# Mutating a nanobody against a Pseudodesulfovibrio DUF3887 domain-containing protein

Target sequence: MRIRYYLATGLLVLLLASPSPSAAFEASGWKQQGPEFHAEQFFDLMVEGRVEDAFKTLMGKERTDTVIELKQELERECEKSGNPLGYEQIFKQRVGKSLIRLRYLLLFPKMPKTFDIYYYNPDGQGWNLRTFTYGRDIKSAFNQ

Starting nanobody, numbered sequentially along the chain, as is the target: EVQLVESGGGLVQAGGSLRLSCVASGITISTAYLAWYRQPPGNERDWVATIYRSGTEYADSVKGRFTVSRDNAKNTLYLQMNSLEPEDTATYYCWDIINQIWGQGTLVTVSS

Co-folded model of the target and the binder:
Amino acid sequence: MRIRYYLATGLLVLLLASPSPSAAFEASGWKQQGPEFHAEQFFDLMVEGRVEDAFKTLMGKERTDTVIELKQELERECEKSGNPLGYEQIFKQRVGKSLIRLRYLLLFPKMPKTFDIYYYNPDGQGWNLRTFTYGRDIKSAFNQ
Amino acid sequence: EVQLVESGGGLVQAGGSLRLSCVASGITISTAYLAWYRQPPGNERDWVATIYRSGTEYADSVKGRFTVSRDNAKNTLYLQMNSLEPEDTATYYCWDIINQIWGQGTLVTVSS
Repeated sequence: MRIRYYLATGLLVLLLASPSPSAAFEASGWKQQGPEFHAEQFFDLMVEGRVEDAFKTLMGKERTDTVIELKQELERECEKSGNPLGYEQIFKQRVGKSLIRLRYLLLFPKMPKTFDIYYYNPDGQGWNLRTFTYGRDIKSAFNQ
Repeated sequence: EVQLVESGGGLVQAGGSLRLSCVASGITISTAYLAWYRQPPGNERDWVATIYRSGTEYADSVKGRFTVSRDNAKNTLYLQMNSLEPEDTATYYCWDIINQIWGQGTLVTVSS
């Protein structure tokens, strides 16, 4: 499977395409509760400042350089500005029955960070994480 | 290494109660994100309950009947099951959400 990379000023786009998601994510119970259950476990741990644990719940054992750099960036933000105060789902977009995008704000004390998380369910048997995007710039919360 | 060991399953009559235990090692129960799941015979695993550091969520089918709690001293998660119904018959599993580790399960059979 090919990974497409999109780079824009002030926006880091992490396009993670996995031909075989980890068995733990596909076999885990979050597939039954759905995308929000999965995403919000990540954000709950981020509010606790547990960045490594948060990425484990979101992506399992995935260790690409881009993911490592993002984890380190978020750890530095927690150290510099404090842990996030909370998070908000600001919209949910469906394309057909099979594709959902969730957009969340992660509320760091000085500036929010934007996450778009994409889930796919082609056969109705459960949702799978496909990719997410991370926006450092406040304008990312307002883009489509 | 993280290990989760369930126990306390057995045969119980409808309307009865049972308490399941999940003993953890390699993690600290007080800060763990853990869940109970169940797998009815011939079916997929169903979510039962999740415990966060500061809160608990339950599936609609068990709300008011099941309660999750921790014993930090014994590093153990409990599932108290009351008003059991035959539909509660399943193998019950403890799941570590962060480390993605299942326990081996304990069988609960509810007879009518």

All structures and outcomes here are computed predictions about the binding interface, not measurements.

1. Thr31, in the nanobody's CDR1, hydrogen-bonds through the backbone to target Arg50. Where does Thr31→Ile stand in predicted binding relative to the starting design, our first baseline? Behind it, so Thr31 stays. The backbone bond survives, leaving no lost contact to blame. A hydrophobic side chain may simply be ill suited to this polar spot.

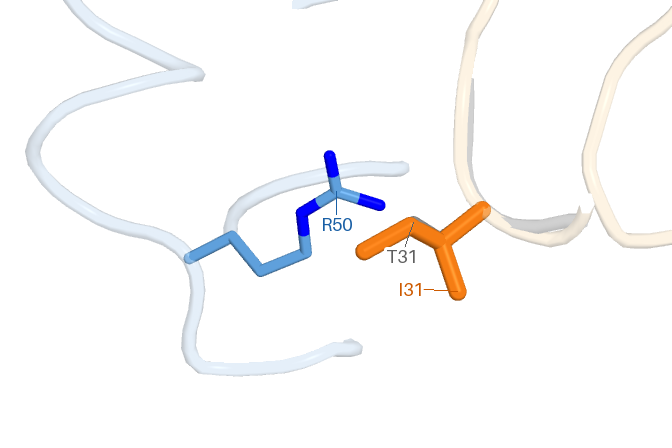
Thr31→Ile beside target Arg50, with the old side chain gray, the new one orange and target residues blue. Only one of the repeated predictions is pictured each time, with dashes for its possible hydrogen bonds; only those that persist from model to model count as bonds in the text.

2. Arg53 in CDR2 forms a salt bridge with target Glu48 but lies near the positive target Arg50, while Ile97 in CDR3 rests against target Gln41. True or false: Arg53→Lys/Ile97→Met costs predicted binding? False; it is predicted to gain binding and becomes the baseline. Lys53 lies against Glu48, with neither the salt bridge nor the charge conflict. Met97 reaches target Phe37 as well as Gln41, and the nanobody's Trp95 picks up target Trp30. Less repulsion and more aromatic contact could both help, but their shares cannot be separated.

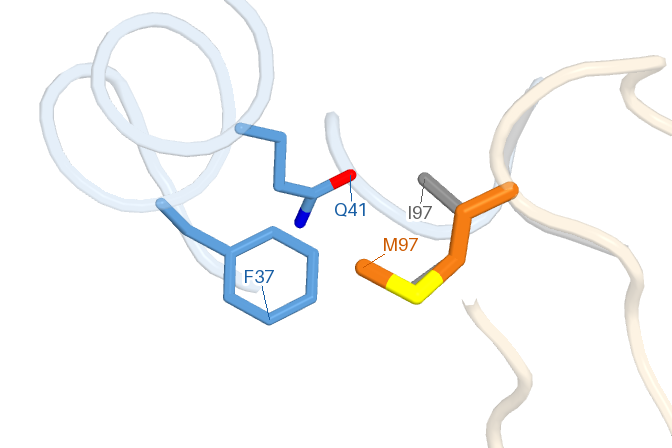
Ile97→Met with target Phe37 and Gln41, the old binder overlaid on the new pose.

3. Ile98 in CDR3 nestles against target Leu45, Asp53, Lys56 and Thr57. Would Ile98→Thr be predicted to bind less well than the baseline? Yes, much weaker binding is predicted, and Ile98 stays. The mutant has no reliably modelled complex. Threonine keeps the branch near the backbone but is shorter and polar, so it probably cannot replace isoleucine's hydrophobic contact with Leu45.

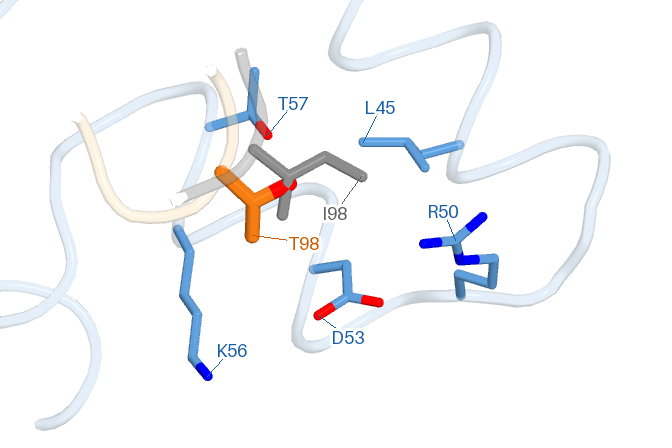
Ile98→Thr with target Leu45, Arg50, Asp53, Lys56 and Thr57.

4. Tyr33 in CDR1 lies across target Gln41, Asp44 and Leu45 and hydrogen-bonds to Glu48, while Ile98 meets Leu45 and its neighbors. Does Tyr33→Phe/Ile98→Met improve, impair or maintain predicted binding? It likely impairs it severely, and the baseline stands. No dependable binding arrangement emerges. Phenylalanine lacks the hydroxyl that can bond to Glu48, and methionine replaces a compact branch with a flexible chain. Either could be responsible.

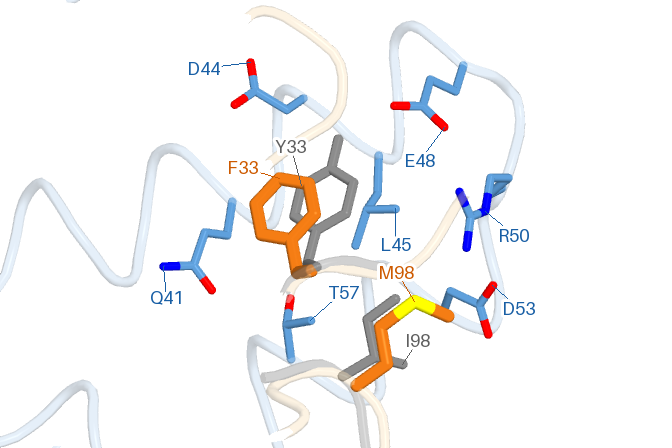
Tyr33→Phe/Ile98→Met overlaid on the earlier pose, with target Gln41, Asp44, Leu45, Glu48 and Asp53 among the residues drawn.

5. Tyr33 spans the target helix from Gln41 to Glu48, whereas Asn99 in CDR3 only grazes target Lys56. Does Tyr33→Thr/Asn99→Gln improve predicted affinity? No, it drops sharply, and neither mutation is kept. The mutant cannot be placed on the target with confidence. Losing the tyrosine is the likelier cause, since threonine has a hydroxyl but neither the ring nor the reach, though Gln99 may contribute.

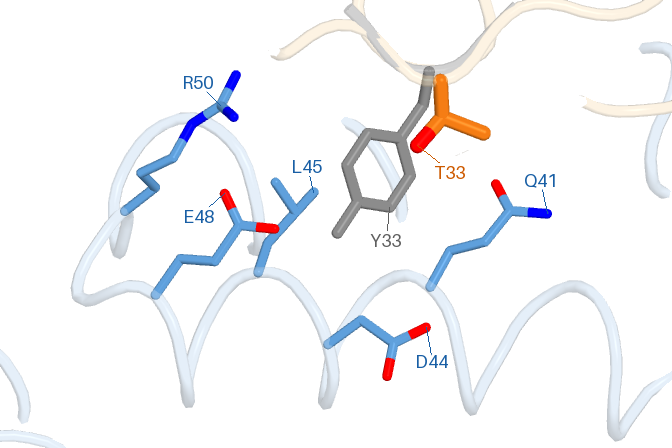
Tyr33→Thr overlaid on the earlier pose, with target Gln41, Asp44, Leu45, Glu48 and Arg50.

6. Thr50 in CDR2 touches target Phe37, and Tyr33 holds its bond to target Glu48. Does Tyr33→His/Thr50→Gly push predicted affinity up or down? Far down, so the baseline is unchanged. The modelled complex is too uncertain to yield contacts. Histidine's smaller ring may fall short of Glu48, and glycine leaves no side chain to meet Phe37. The pair does not reveal which matters more.

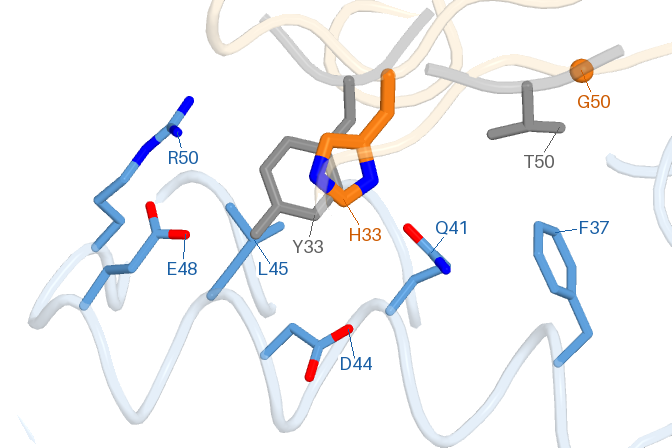
Tyr33→His/Thr50→Gly with target Phe37, Gln41, Asp44, Leu45, Glu48 and Arg50.

7. Thr31 has its backbone bond to target Arg50, and Lys53 lies against target Glu48. Where does Thr31→Arg/Lys53→Phe stand in predicted binding? Behind the baseline, which is retained. Arg31 keeps the bond and adds contact with Arg50, at the price of bringing like charges together. Phe53 hardly reaches Glu48. Removing a positive side chain from beside that acid is a plausible cost, but this mutant does not isolate it.

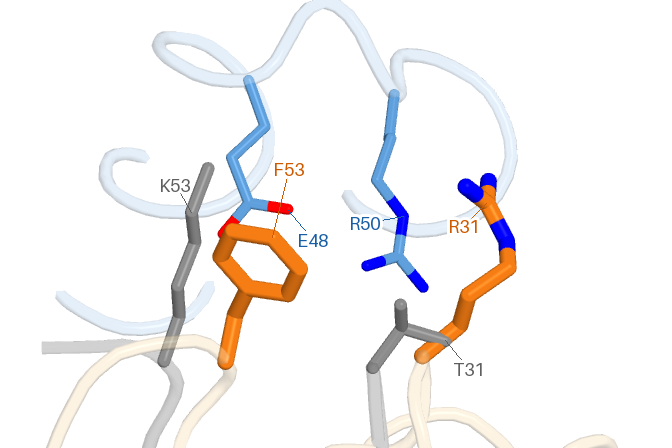
Thr31→Arg/Lys53→Phe with target Glu48 and Arg50.

8. Thr31 bonds to target Arg50, and Ile98 sits among target Leu45, Asp53, Lys56 and Thr57. True or false: Thr31→Asn/Ile98→Ser costs predicted binding? True, a great deal is lost, and both mutations are discarded. No trustworthy complex is obtained. Suspicion falls on Ser98, which is even smaller than the threonine tested alone there and is likewise polar.

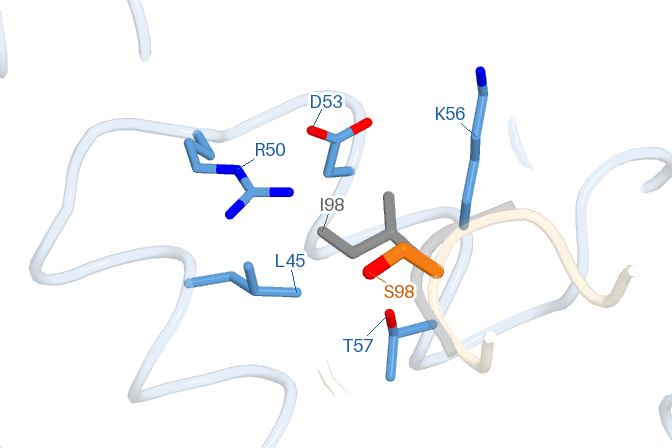
Ile98→Ser with target Leu45, Arg50, Asp53, Lys56 and Thr57.

9. Tyr52 in CDR2 leans on target Gln41. Would Tyr52→Thr be expected to bind less well than the baseline? No, better binding is expected, and this mutant becomes the baseline. Thr52 only brushes Gln41, so added contact does not explain the gain. Perhaps removing the bulky ring lets neighboring residues settle more comfortably against the helix.

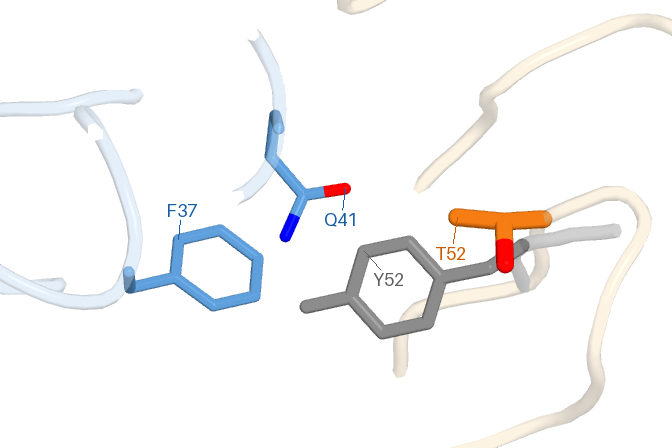
Tyr52→Thr with target Phe37 and Gln41.

10. Thr31 still meets target Arg50 through a backbone hydrogen bond. Does Thr31→Ser improve, impair or maintain predicted binding? It likely maintains it, and the baseline keeps Thr31. Ser31 preserves the bond, suggesting that threonine's methyl group is dispensable. Elsewhere, the nanobody's Asp46 bonds to target Gln32 and its Trp102 touches target Ser28, without an evident net benefit.

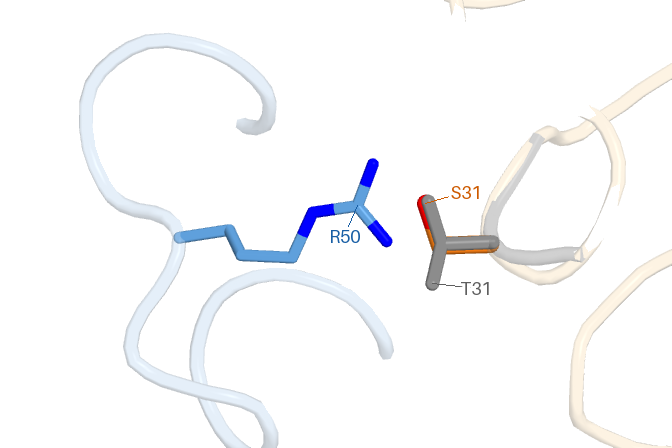
Thr31→Ser beside target Arg50.

11. Trp95 in CDR3 covers Gly29 and Trp30 in a target loop, while Ile98 contacts target Leu45, Asp53, Lys56 and Thr57. Does Trp95→Tyr/Ile98→Leu improve predicted affinity? No, it falls steeply, and the baseline holds. How this mutant would sit on the target is unresolved. Tyrosine offers less ring surface than tryptophan, and leucine has isoleucine's size but branches farther out. Either change in shape could spoil a close fit.

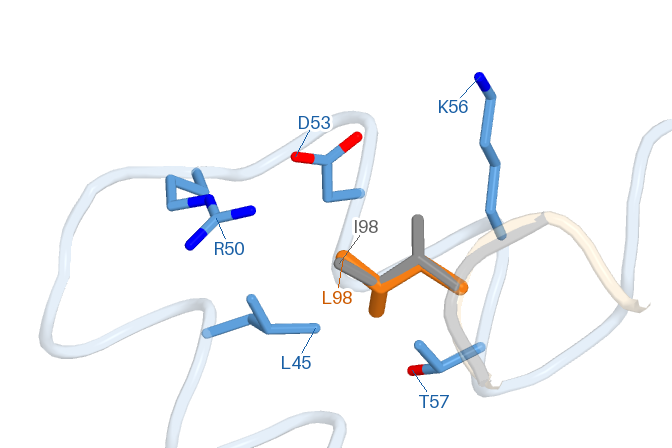
Ile98→Leu overlaid on the earlier pose, with target Leu45, Arg50, Asp53, Lys56 and Thr57.

12. Ile98 retains those same target neighbors. Does Ile98→Pro push predicted affinity up or down? Down by a wide margin, so isoleucine remains. The prediction settles on no credible complex. Proline is nonpolar, but its ring folds back onto the backbone, so it probably reaches less far toward Leu45 and may distort CDR3.

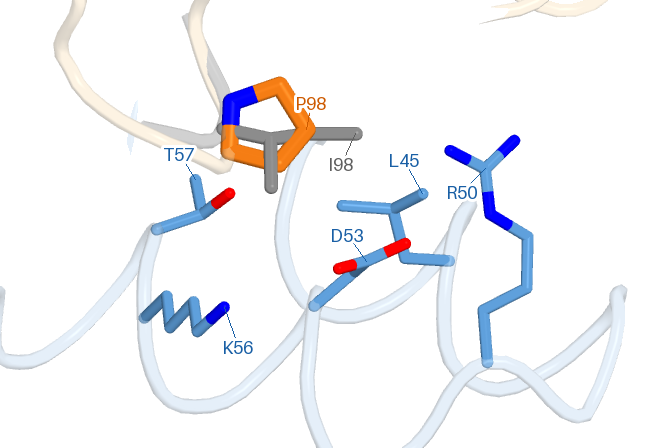
Ile98→Pro with target Leu45, Arg50, Asp53, Lys56 and Thr57.

13. The baseline now carries Thr52, with Ile98 still against target Leu45, Asp53, Lys56 and Thr57. Where does Ile98→Thr stand in predicted binding on this background? Far behind the baseline, and it is set aside. Again there is no reliable complex. The gain in CDR2 apparently cannot make up for lost hydrophobic contact in CDR3.

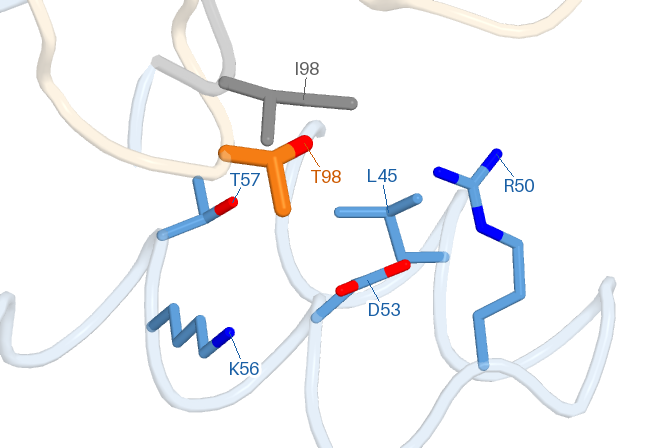
Ile98→Thr with target Leu45, Arg50, Asp53, Lys56 and Thr57.

14. The nanobody's Thr31 bonds to target Arg50, and its Thr50 touches target Phe37. True or false: Thr31→Arg/Thr50→Tyr costs predicted binding? False; it is predicted to gain binding and becomes the baseline. Arg31 keeps the backbone bond and lies against Arg50 despite their like charges, while Tyr50 puts an aromatic ring against Phe37. Met97 loses touch with target Gln41, and Ile98 with target Thr57. The ring pairing is an appealing explanation, though Arg31 may share the credit.

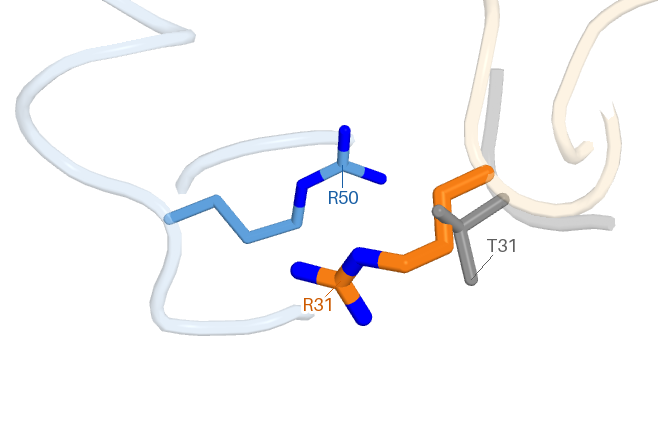
Thr31→Arg beside target Arg50.

15. Ile98 now contacts only target Leu45, Asp53 and Lys56. Would Ile98→Thr be predicted to bind less well than this baseline? Yes, far weaker binding is predicted, and Ile98 is kept. The complex once more cannot be modelled with confidence. Even without Thr57, this patch seems to need isoleucine's hydrophobic bulk and shape.

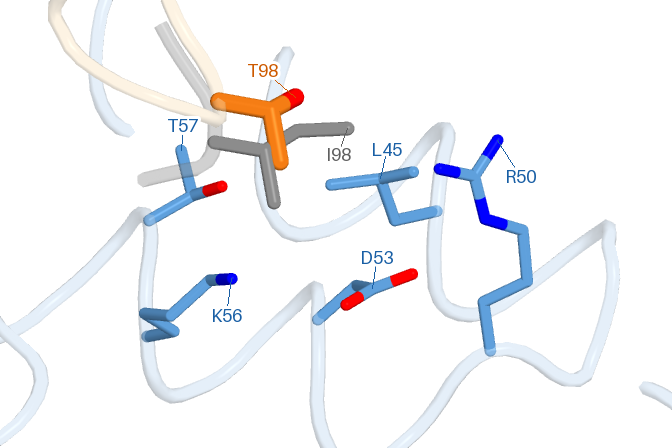
Ile98→Thr with target Leu45, Arg50, Asp53, Lys56 and Thr57.

16. Arg31 lies against the like-charged target Arg50 and bonds to it through the backbone. Does Arg31→Asn improve, impair or maintain predicted binding? It likely maintains it, so the baseline keeps Arg31. Asn31 preserves both bond and contact without the charge conflict. Arginine therefore seems inessential here, which points toward Tyr50 in mutant 14 without proving its role.

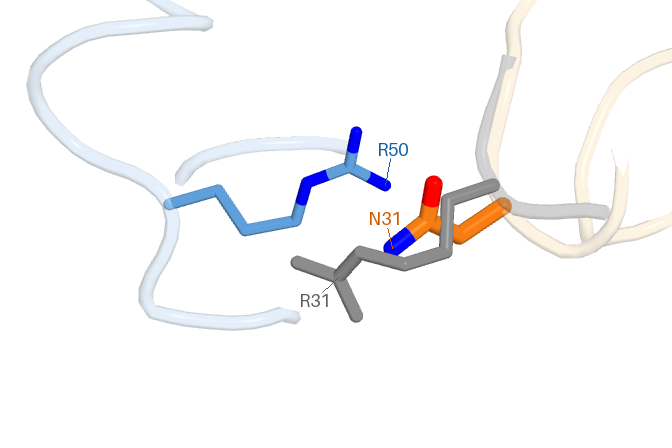
Arg31→Asn beside target Arg50.

The best design is mutant 14, carrying Thr31→Arg/Thr50→Tyr/Tyr52→Thr/Arg53→Lys/Ile97→Met. It has a confidently modelled interface and is predicted to bind far better than the starting nanobody.

Final sequence: EVQLVESGGGLVQAGGSLRLSCVASGITISRAYLAWYRQPPGNERDWVAYITKSGTEYADSVKGRFTVSRDNAKNTLYLQMNSLEPEDTATYYCWDMINQIWGQGTLVTVSS

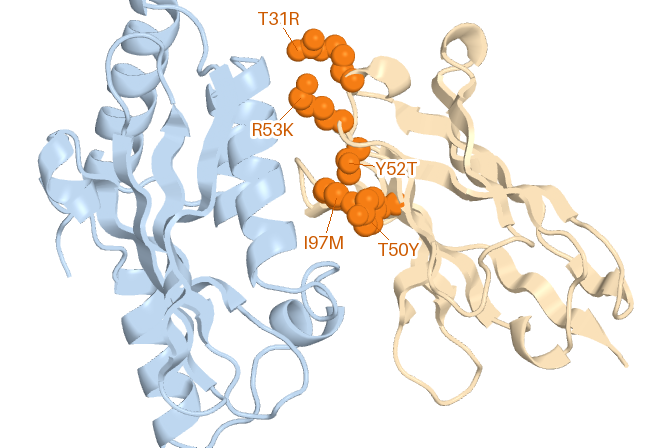
The final complex, with the target pale blue, the nanobody pale orange and side chains that differ from the start as orange spheres.

Against this target, the predictions most clearly favor isoleucine at nanobody position 98, beside target Leu45, Asp53 and Lys56. They also favor Tyr33, whose ring lies on a target helix while it bonds to Glu48, although it was never mutated alone. Around target Gly29, Trp30 and Phe37, the favored design offers large aromatic or hydrophobic side chains: Trp95, Met97 and Tyr50. Its framework adds hydrogen bonds from Tyr37 to target Gly29 and from Arg45 and Trp47 to target Gln32, and Gln100 in CDR3 bonds to the backbone of target Lys56 and Thr57.

Elsewhere on the nanobody, the predictions prefer a small threonine at 52, tentatively support lysine at 53 near target Glu48, and tolerate several polar side chains at 31. They argue against isoleucine at 31, a bulky tyrosine at 52, giving up Tyr33 and, above all, a small polar residue or proline at 98.